Student: The target is methylmalonyl-CoA epimerase from Terrabacteria group bacterium ANGP1.

Target sequence: MRPGVRDDRRDLRHAAAQVWGLSAAGGGVGGVSGSLDPGARLAHLGVIVRRIDAAAPFYRRLGLHEGARGPFPQENVRMAFIQLAGAQIELLEPLEPTGPLGRFLTERGEGIHHLAFEVPDIDRALARARAAGVRLIGAGPRQGAHGTRVAFLHPSGFHGVLIELVEVLGPGQSSANSPG

Starting minibinder: SDDEDLEDIYFELSAIRKTMAESDGTDEDLEEAFNEAKAVIKRYEDSVSEEARDELKRELSSLYDLFRSRRR

Folding the sequences together gives this model.
Amino acid sequence: MRPGVRDDRRDLRHAAAQVWGLSAAGGGVGGVSGSLDPGARLAHLGVIVRRIDAAAPFYRRLGLHEGARGPFPQENVRMAFIQLAGAQIELLEPLEPTGPLGRFLTERGEGIHHLAFEVPDIDRALARARAAGVRLIGAGPRQGAHGTRVAFLHPSGFHGVLIELVEVLGPGQSSANSPG
Amino acid sequence: SDDEDLEDIYFELSAIRKTMAESDGTDEDLEEAFNEAKAVIKRYEDSVSEEARDELKRELSSLYDLFRSRRR
Repeated sequence: MRPGVRDDRRDLRHAAAQVWGLSAAGGGVGGVSGSLDPGARLAHLGVIVRRIDAAAPFYRRLGLHEGARGPFPQENVRMAFIQLAGAQIELLEPLEPTGPLGRFLTERGEGIHHLAFEVPDIDRALARARAAGVRLIGAGPRQGAHGTRVAFLHPSGFHGVLIELVEVLGPGQSSANSPG
Repeated sequence: SDDEDLEDIYFELSAIRKTMAESDGTDEDLEEAFNEAKAVIKRYEDSVSEEARDELKRELSSLYDLFRSRRR
């Protein structure tokens, strides 16, 4: 049984804040990532690469665990998953030079295609995005994998990076259901 | 420019394809996503080159195949 699940993702953010902020313990204020939704956390990022076999070894040399690989023909891509504490890097090798991912590789080269954030309340996150002038893709949340809800923010507000929002109900978020 | 419009189209289609491929949704959810892809392409088809239009038609055909494969 693993008691420390709450901290894997927070530990990553904490470590980054200590490196970047330099003042997490000192007189500096603000600290960590003031621009993020307080309940948001990184779920995964997709990195388009020309060849997984060329890219994945760099991650393994950093000591990161490579999980599954395989073709996802329905998405026209081969994927390899690099596991982080609380997040994944998806290495995305387009199968064709055409289509959405192949076109990205052709026009921009290798690079981050999208970032996916888990948010506790996707409707609130979208309302905040709209209030900040961020363009949405589509009308609103759609059904995602594993009972999630997903929405996408247009890359124009994020320097060319597509933003995916994912809502996952945690144990404390179900209405408890058993009034007992 | 025309290239910026095409880039926007492909980001929208990428989001739609990911949703269709990964969703646990109903056949109606899948059909709605496919219809959105059709609408995206139709909105921009006259503002891109003939070659780009042919490429988008091929992508729409690929999405239709995905839609059919997921319905079963």

Tutor: All structures and binding effects here are computed predictions, not laboratory measurements.

Student: Binder Tyr10, in helix 1, rests against target Gly99, Pro100 and Arg103. With Tyr10Phe, would the complex be more or less stable?

Tutor: About equally stable, by prediction. Phenylalanine keeps the same neighbours, suggesting the hydroxyl is dispensable. The starting design remains the template, the best so far and the one receiving each new edit.

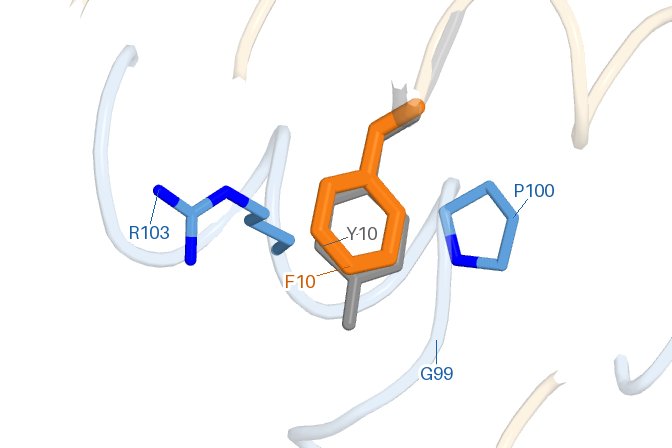
Tyr10Phe beside target Gly99, Pro100 and Arg103, with the old side chain gray, the new one orange and target residues blue. Here and below, any dashes link polar atoms that lie close in one sampled model; the text follows the consensus of the predictions, so the two can differ.

Student: Binder Lys18, also in helix 1, only grazes target His44, Glu75, Glu90, His114, Phe152 and Glu164. Is Lys18Leu an upgrade or a downgrade?

Tutor: A predicted downgrade, so the template stays. The binder sits differently, with Leu18 against target Phe104, Arg108 and Gly160. A positive side chain probably suits the original acidic pocket better than a hydrocarbon does.

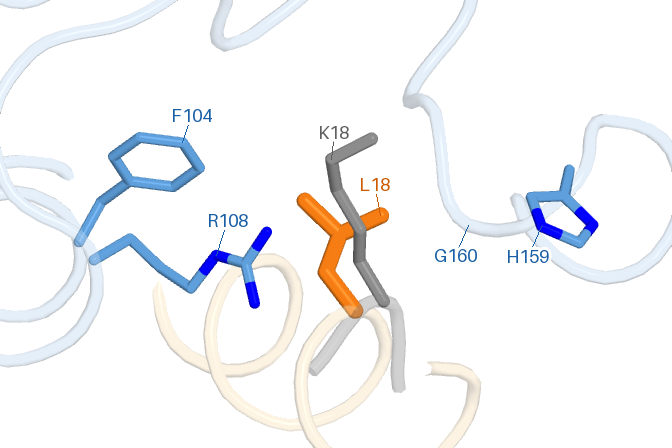
Lys18Leu near target Phe104, Arg108 and Gly160, with the old binder laid onto the new pose.

Student: Binder Leu13 brushes target Pro100, Glu36 in helix 2 forms a salt bridge with target Arg142, and Ser69 in helix 3 brushes target Gln74. Does Leu13Ala+Glu36Asp+Ser69Ala reduce binding?

Tutor: Yes, predicted binding falls sharply, and the edits are dropped. No reliable bound arrangement emerges, so contacts cannot tell us which is responsible.

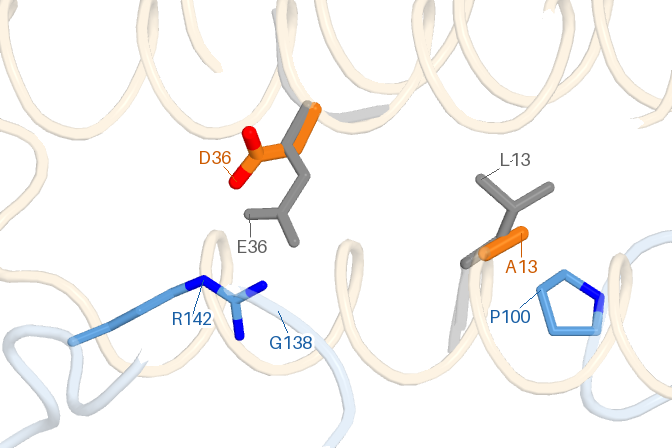
Glu36Asp and Leu13Ala overlaid on the earlier pose, near target Pro100, Gly138 and Arg142.

Student: In binder helix 1, Asp8 pairs with target Arg135 and hydrogen-bonds to target His154, while Tyr10 and Ser14 both meet target Pro100. With Asp8Leu+Tyr10Gln+Ser14Thr, does the binder hold on any differently?

Tutor: Yes, it is predicted to lose much of its hold, and its placement becomes uncertain. Removing a salt bridge and an aromatic ring together may be the cause. The template stands.

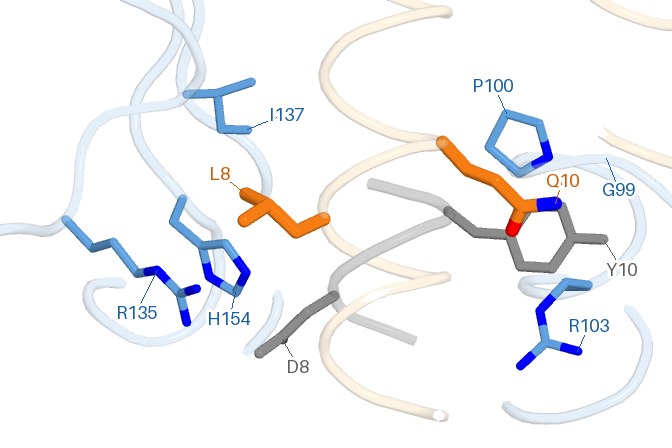
Tyr10Gln and Asp8Leu with target Pro100, Arg103, Arg135 and His154.

Student: Next to that same Asp8, binder Glu7 forms a salt bridge with target Arg108. Is Glu7Asp+Asp8Val+Tyr10Ile a gain, a loss or neutral?

Tutor: A large predicted loss, with no dependable pose, so nothing carries forward. Again the binder gives up Asp8's charge and Tyr10's ring, a plausible cause, though shortening Glu7 could contribute.

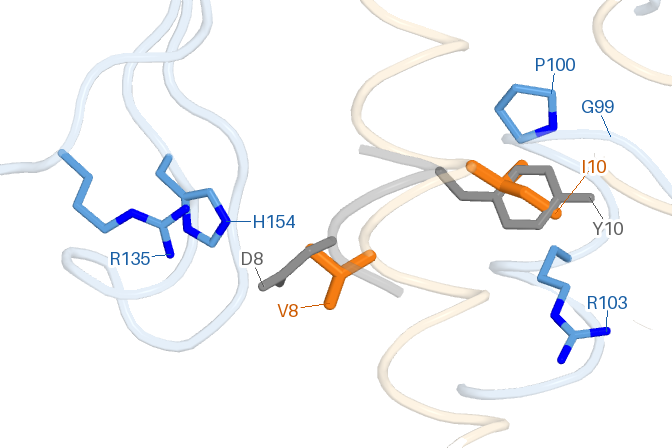
Asp8Val and Tyr10Ile overlaid on the earlier pose, near target Pro100, Arg103, Arg135 and His154.

Student: Binder Phe11 nestles among target Phe104, Arg108, Pro155 and Leu162. Leu13 skims target Pro100, and Leu66 in helix 3 meets target Gln74. Does the binder bind better with Phe11Ala+Leu13Glu+Leu66Phe?

Tutor: No, far worse in the prediction, which cannot place it reliably. Alanine would leave a largely hydrophobic patch uncovered, but that edit is not isolated. The template is unchanged.

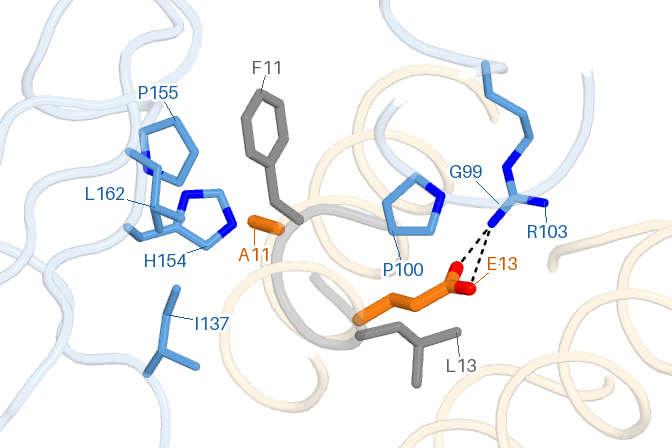
Phe11Ala and Leu13Glu with target Pro100, Pro155 and Leu162.

Student: Binder Glu22, at the end of helix 1, lies against target Glu75, another acid. Would Glu22Tyr make the complex more or less stable?

Tutor: More stable, as modelled, and this becomes the template. Tyr22 contacts target Phe72 and hydrogen-bonds to Glu75. Binder Lys18 gains contact with target Glu75 and a salt bridge to Glu90, while binder Ala21 loses touch with Glu75. The likely benefit is trading charge repulsion for aromatic packing and a hydrogen bond.

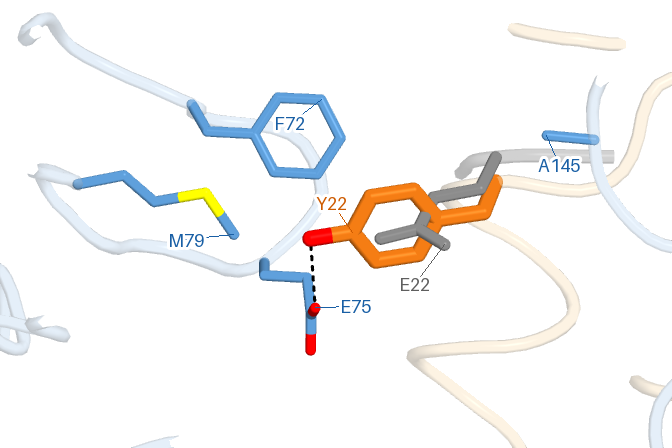
Glu22Tyr with target Phe72, Glu75, Met79 and Ala145.

Student: Binder Asp24, in the following loop, touches target Ala145 and hydrogen-bonds to the backbone at Gly144 and His146. Is Asp24Trp an upgrade or a downgrade?

Tutor: A steep predicted downgrade, and it is discarded. No trustworthy pose remains; perhaps the bulky ring cannot fit where the two backbones meet.

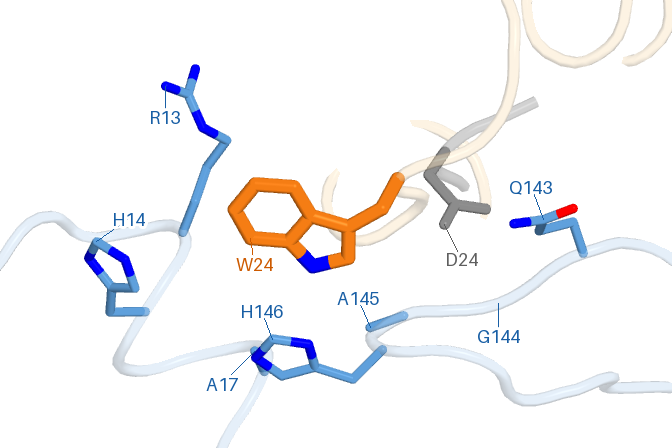
Asp24Trp with target Gln143, Gly144, Ala145 and His146.

Student: Binder Glu7 pairs with target Arg108, Tyr10 covers target Pro100, and Glu36 bonds to target Arg142 and the Gly138 backbone. Does Glu7Arg+Tyr10Phe+Glu36Asp reduce binding?

Tutor: No, it increases predicted binding, and all three edits join the template. Arg7 gives up the salt bridge and only skims target Arg103, Glu107 and Arg108. Phe10 keeps its contacts, and Asp36 retains the Arg142 bridge while resting on Gly138. Binder Lys18 gains a hydrogen bond to target His44 but loses other contacts, and binder Asp24 gains one to the target's Gly147 backbone. These mixed changes do not clearly explain the improvement.

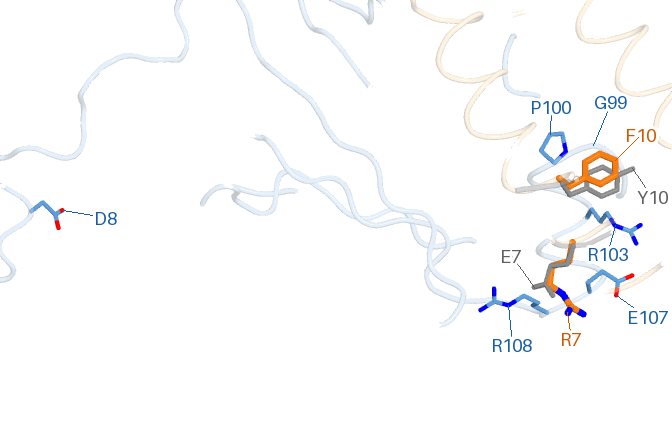
Tyr10Phe and Glu7Arg with target Pro100, Arg103, Glu107 and Arg108.

Student: Binder Ile9 has no steady target contact. Lys18 now meets target His44, Glu75 and Glu164, and Asp24 bonds to the target backbone at Gly144 and Gly147. Does Ile9Ala+Lys18Arg+Asp24Glu change the binder's hold?

Tutor: Yes, it is predicted to hold on better, making this the template. Arg18 forms salt bridges with target Glu75 and Glu90 and lies against Phe152. Glu24 keeps the Gly144 bond, touches target Ala145 and His146, and hydrogen-bonds to the latter's backbone. Arginine's broad charged group may span the acids better, and glutamate reaches farther, but neither can take sole credit.

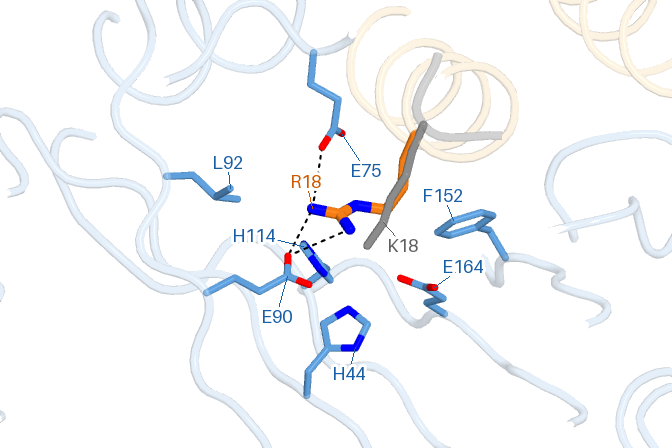
Lys18Arg with target His44, Glu75, Glu90, Phe152 and Glu164.

Student: Besides those Glu24 contacts, binder Asp36 meets target Gly138, Ala139 and Arg142, and Leu13 still grazes target Pro100. Is Leu13Ile+Glu24Asn+Asp36Glu a gain, a loss or neutral?

Tutor: A large computed loss, so the template stays. Ile13 still grazes Pro100, but Asn24 keeps only the Gly144 backbone bond, and Glu36 only the Arg142 bridge. Binder Asp29 and Glu32 also lose packing against target Gln143 and Arg142, respectively. A looser fit along this stretch probably outweighs the contacts binder Arg18 gains with target His114 and Glu164.

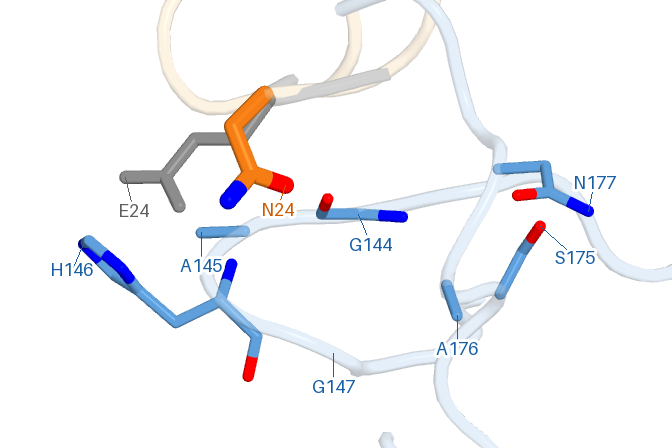
Glu24Asn with target Gly144, Ala145, His146 and Gly147.

Student: Binder Phe11 now sits among target Phe104, His113, Pro155 and Leu162. Does the binder bind better with Phe11Leu?

Tutor: No, about the same by prediction, and the template keeps Phe11. Leucine retains only Phe104 and Pro155, suggesting a smaller hydrophobic side chain covers enough of this patch.

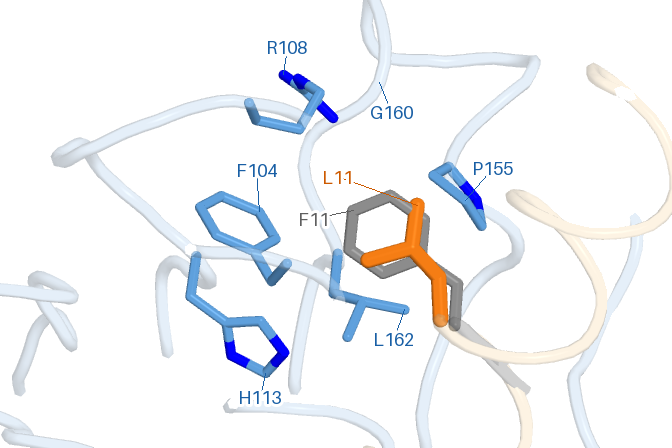
Phe11Leu with target Phe104, His113, Pro155 and Leu162.

Student: Binder Tyr22 leans on target Phe72, Glu24 lies along target Gly144 to His146, and Asp29 in helix 2 touches target Gln143. With Tyr22Arg+Glu24Asp+Asp29Gln, would the complex be more or less stable?

Tutor: Much less stable in the prediction, with no convincing pose, so the edits are dropped. Earlier templates tolerate Asp24, which casts more suspicion on losing Tyr22's ring or Asp29's charge, without proving either.

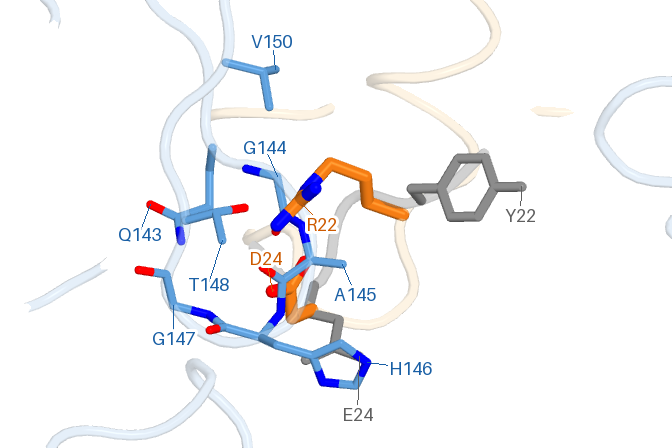
Tyr22Arg and Glu24Asp overlaid on the earlier pose, near target Gln143, Gly144, Ala145 and His146.

Student: In binder helix 1, Phe10 covers target Gly99, Pro100 and Arg103; Glu12 pairs with target Arg135 and touches Ile137 and His154; and Thr19 meets target Arg142. Is Phe10Leu+Glu12His+Thr19Trp an upgrade or a downgrade?

Tutor: A major predicted downgrade, leaving the template as it is. Leu10 loses Gly99, and His12 keeps only Ile137. Trp19 touches target Trp20 and Arg142 and bonds to the Gln143 backbone, but binder Phe11 loses target Phe104 and His113. The missing salt bridge and poorer packing along helix 1 probably cost more than the new contacts repay.

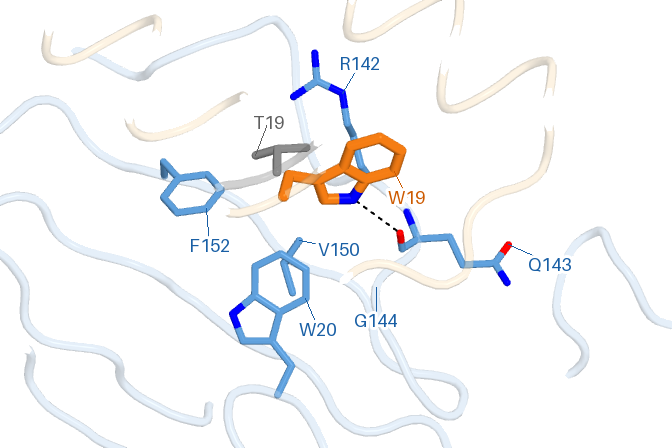
Thr19Trp with target Trp20, Arg142 and Gln143.

Student: Binder Leu13 skims target Pro100, Asp36 engages target Gly138, Ala139 and Arg142, and Glu55 in helix 3 pairs with target Arg103. Does Leu13Tyr+Asp36Tyr+Glu55Trp reduce binding?

Tutor: Yes, predicted binding drops greatly, and the design is set aside. Its placement is unresolved, but replacing acids that face arginines with bulky neutral rings is a plausible cause.

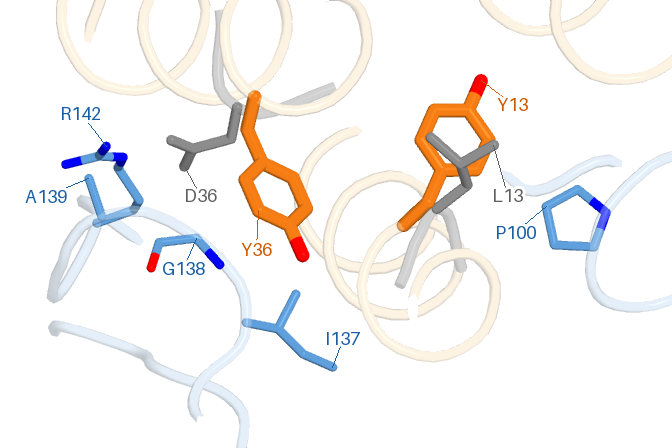
Asp36Tyr and Leu13Tyr overlaid on the earlier pose, near target Pro100, Gly138, Ala139 and Arg142.

Student: Which design is best overall?

Tutor: The one carrying Glu7Arg+Ile9Ala+Tyr10Phe+Lys18Arg+Glu22Tyr+Asp24Glu+Glu36Asp. It is predicted to bind far better than the start, with a confidently modelled interface.

Final sequence: SDDEDLRDAFFELSAIRRTMAYSEGTDEDLEEAFNDAKAVIKRYEDSVSEEARDELKRELSSLYDLFRSRRR

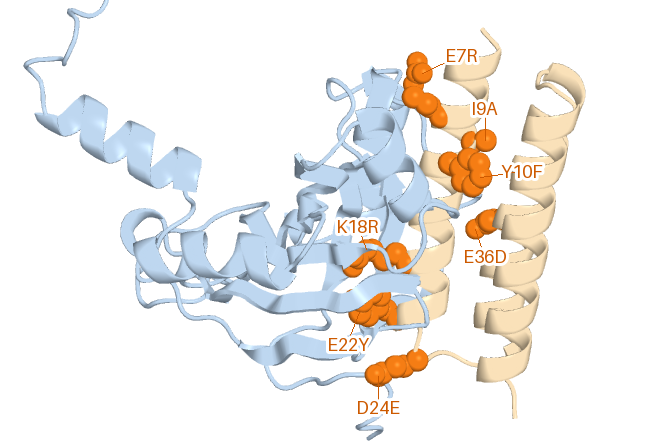
The final complex, with the target pale blue, the binder pale orange and side chains that differ from the start as orange spheres.

Student: What does this target want from a binder?

Tutor: Along binder helix 1, the predictions favor an aromatic ring at position 10 over target Pro100, phenylalanine or leucine at 11 against target Phe104 and Pro155, and acids at 8 and 12 facing target Arg135. They favor a positive residue at 18, arginine in the best design, for target Glu75 and Glu90, and tyrosine at 22 beside target Phe72.

Beyond that helix, they favor binder Glu24 along target Gly144 to His146, Asp36 at target Arg142, and Glu55 at target Arg103, though these preferences rest on combined edits. They argue against leucine at 18, glutamate at 22 and tryptophan at 24, and, less directly, against stripping away the hydrophobic side chains at 10 and 11 or the acids facing target Arg135 and Arg142.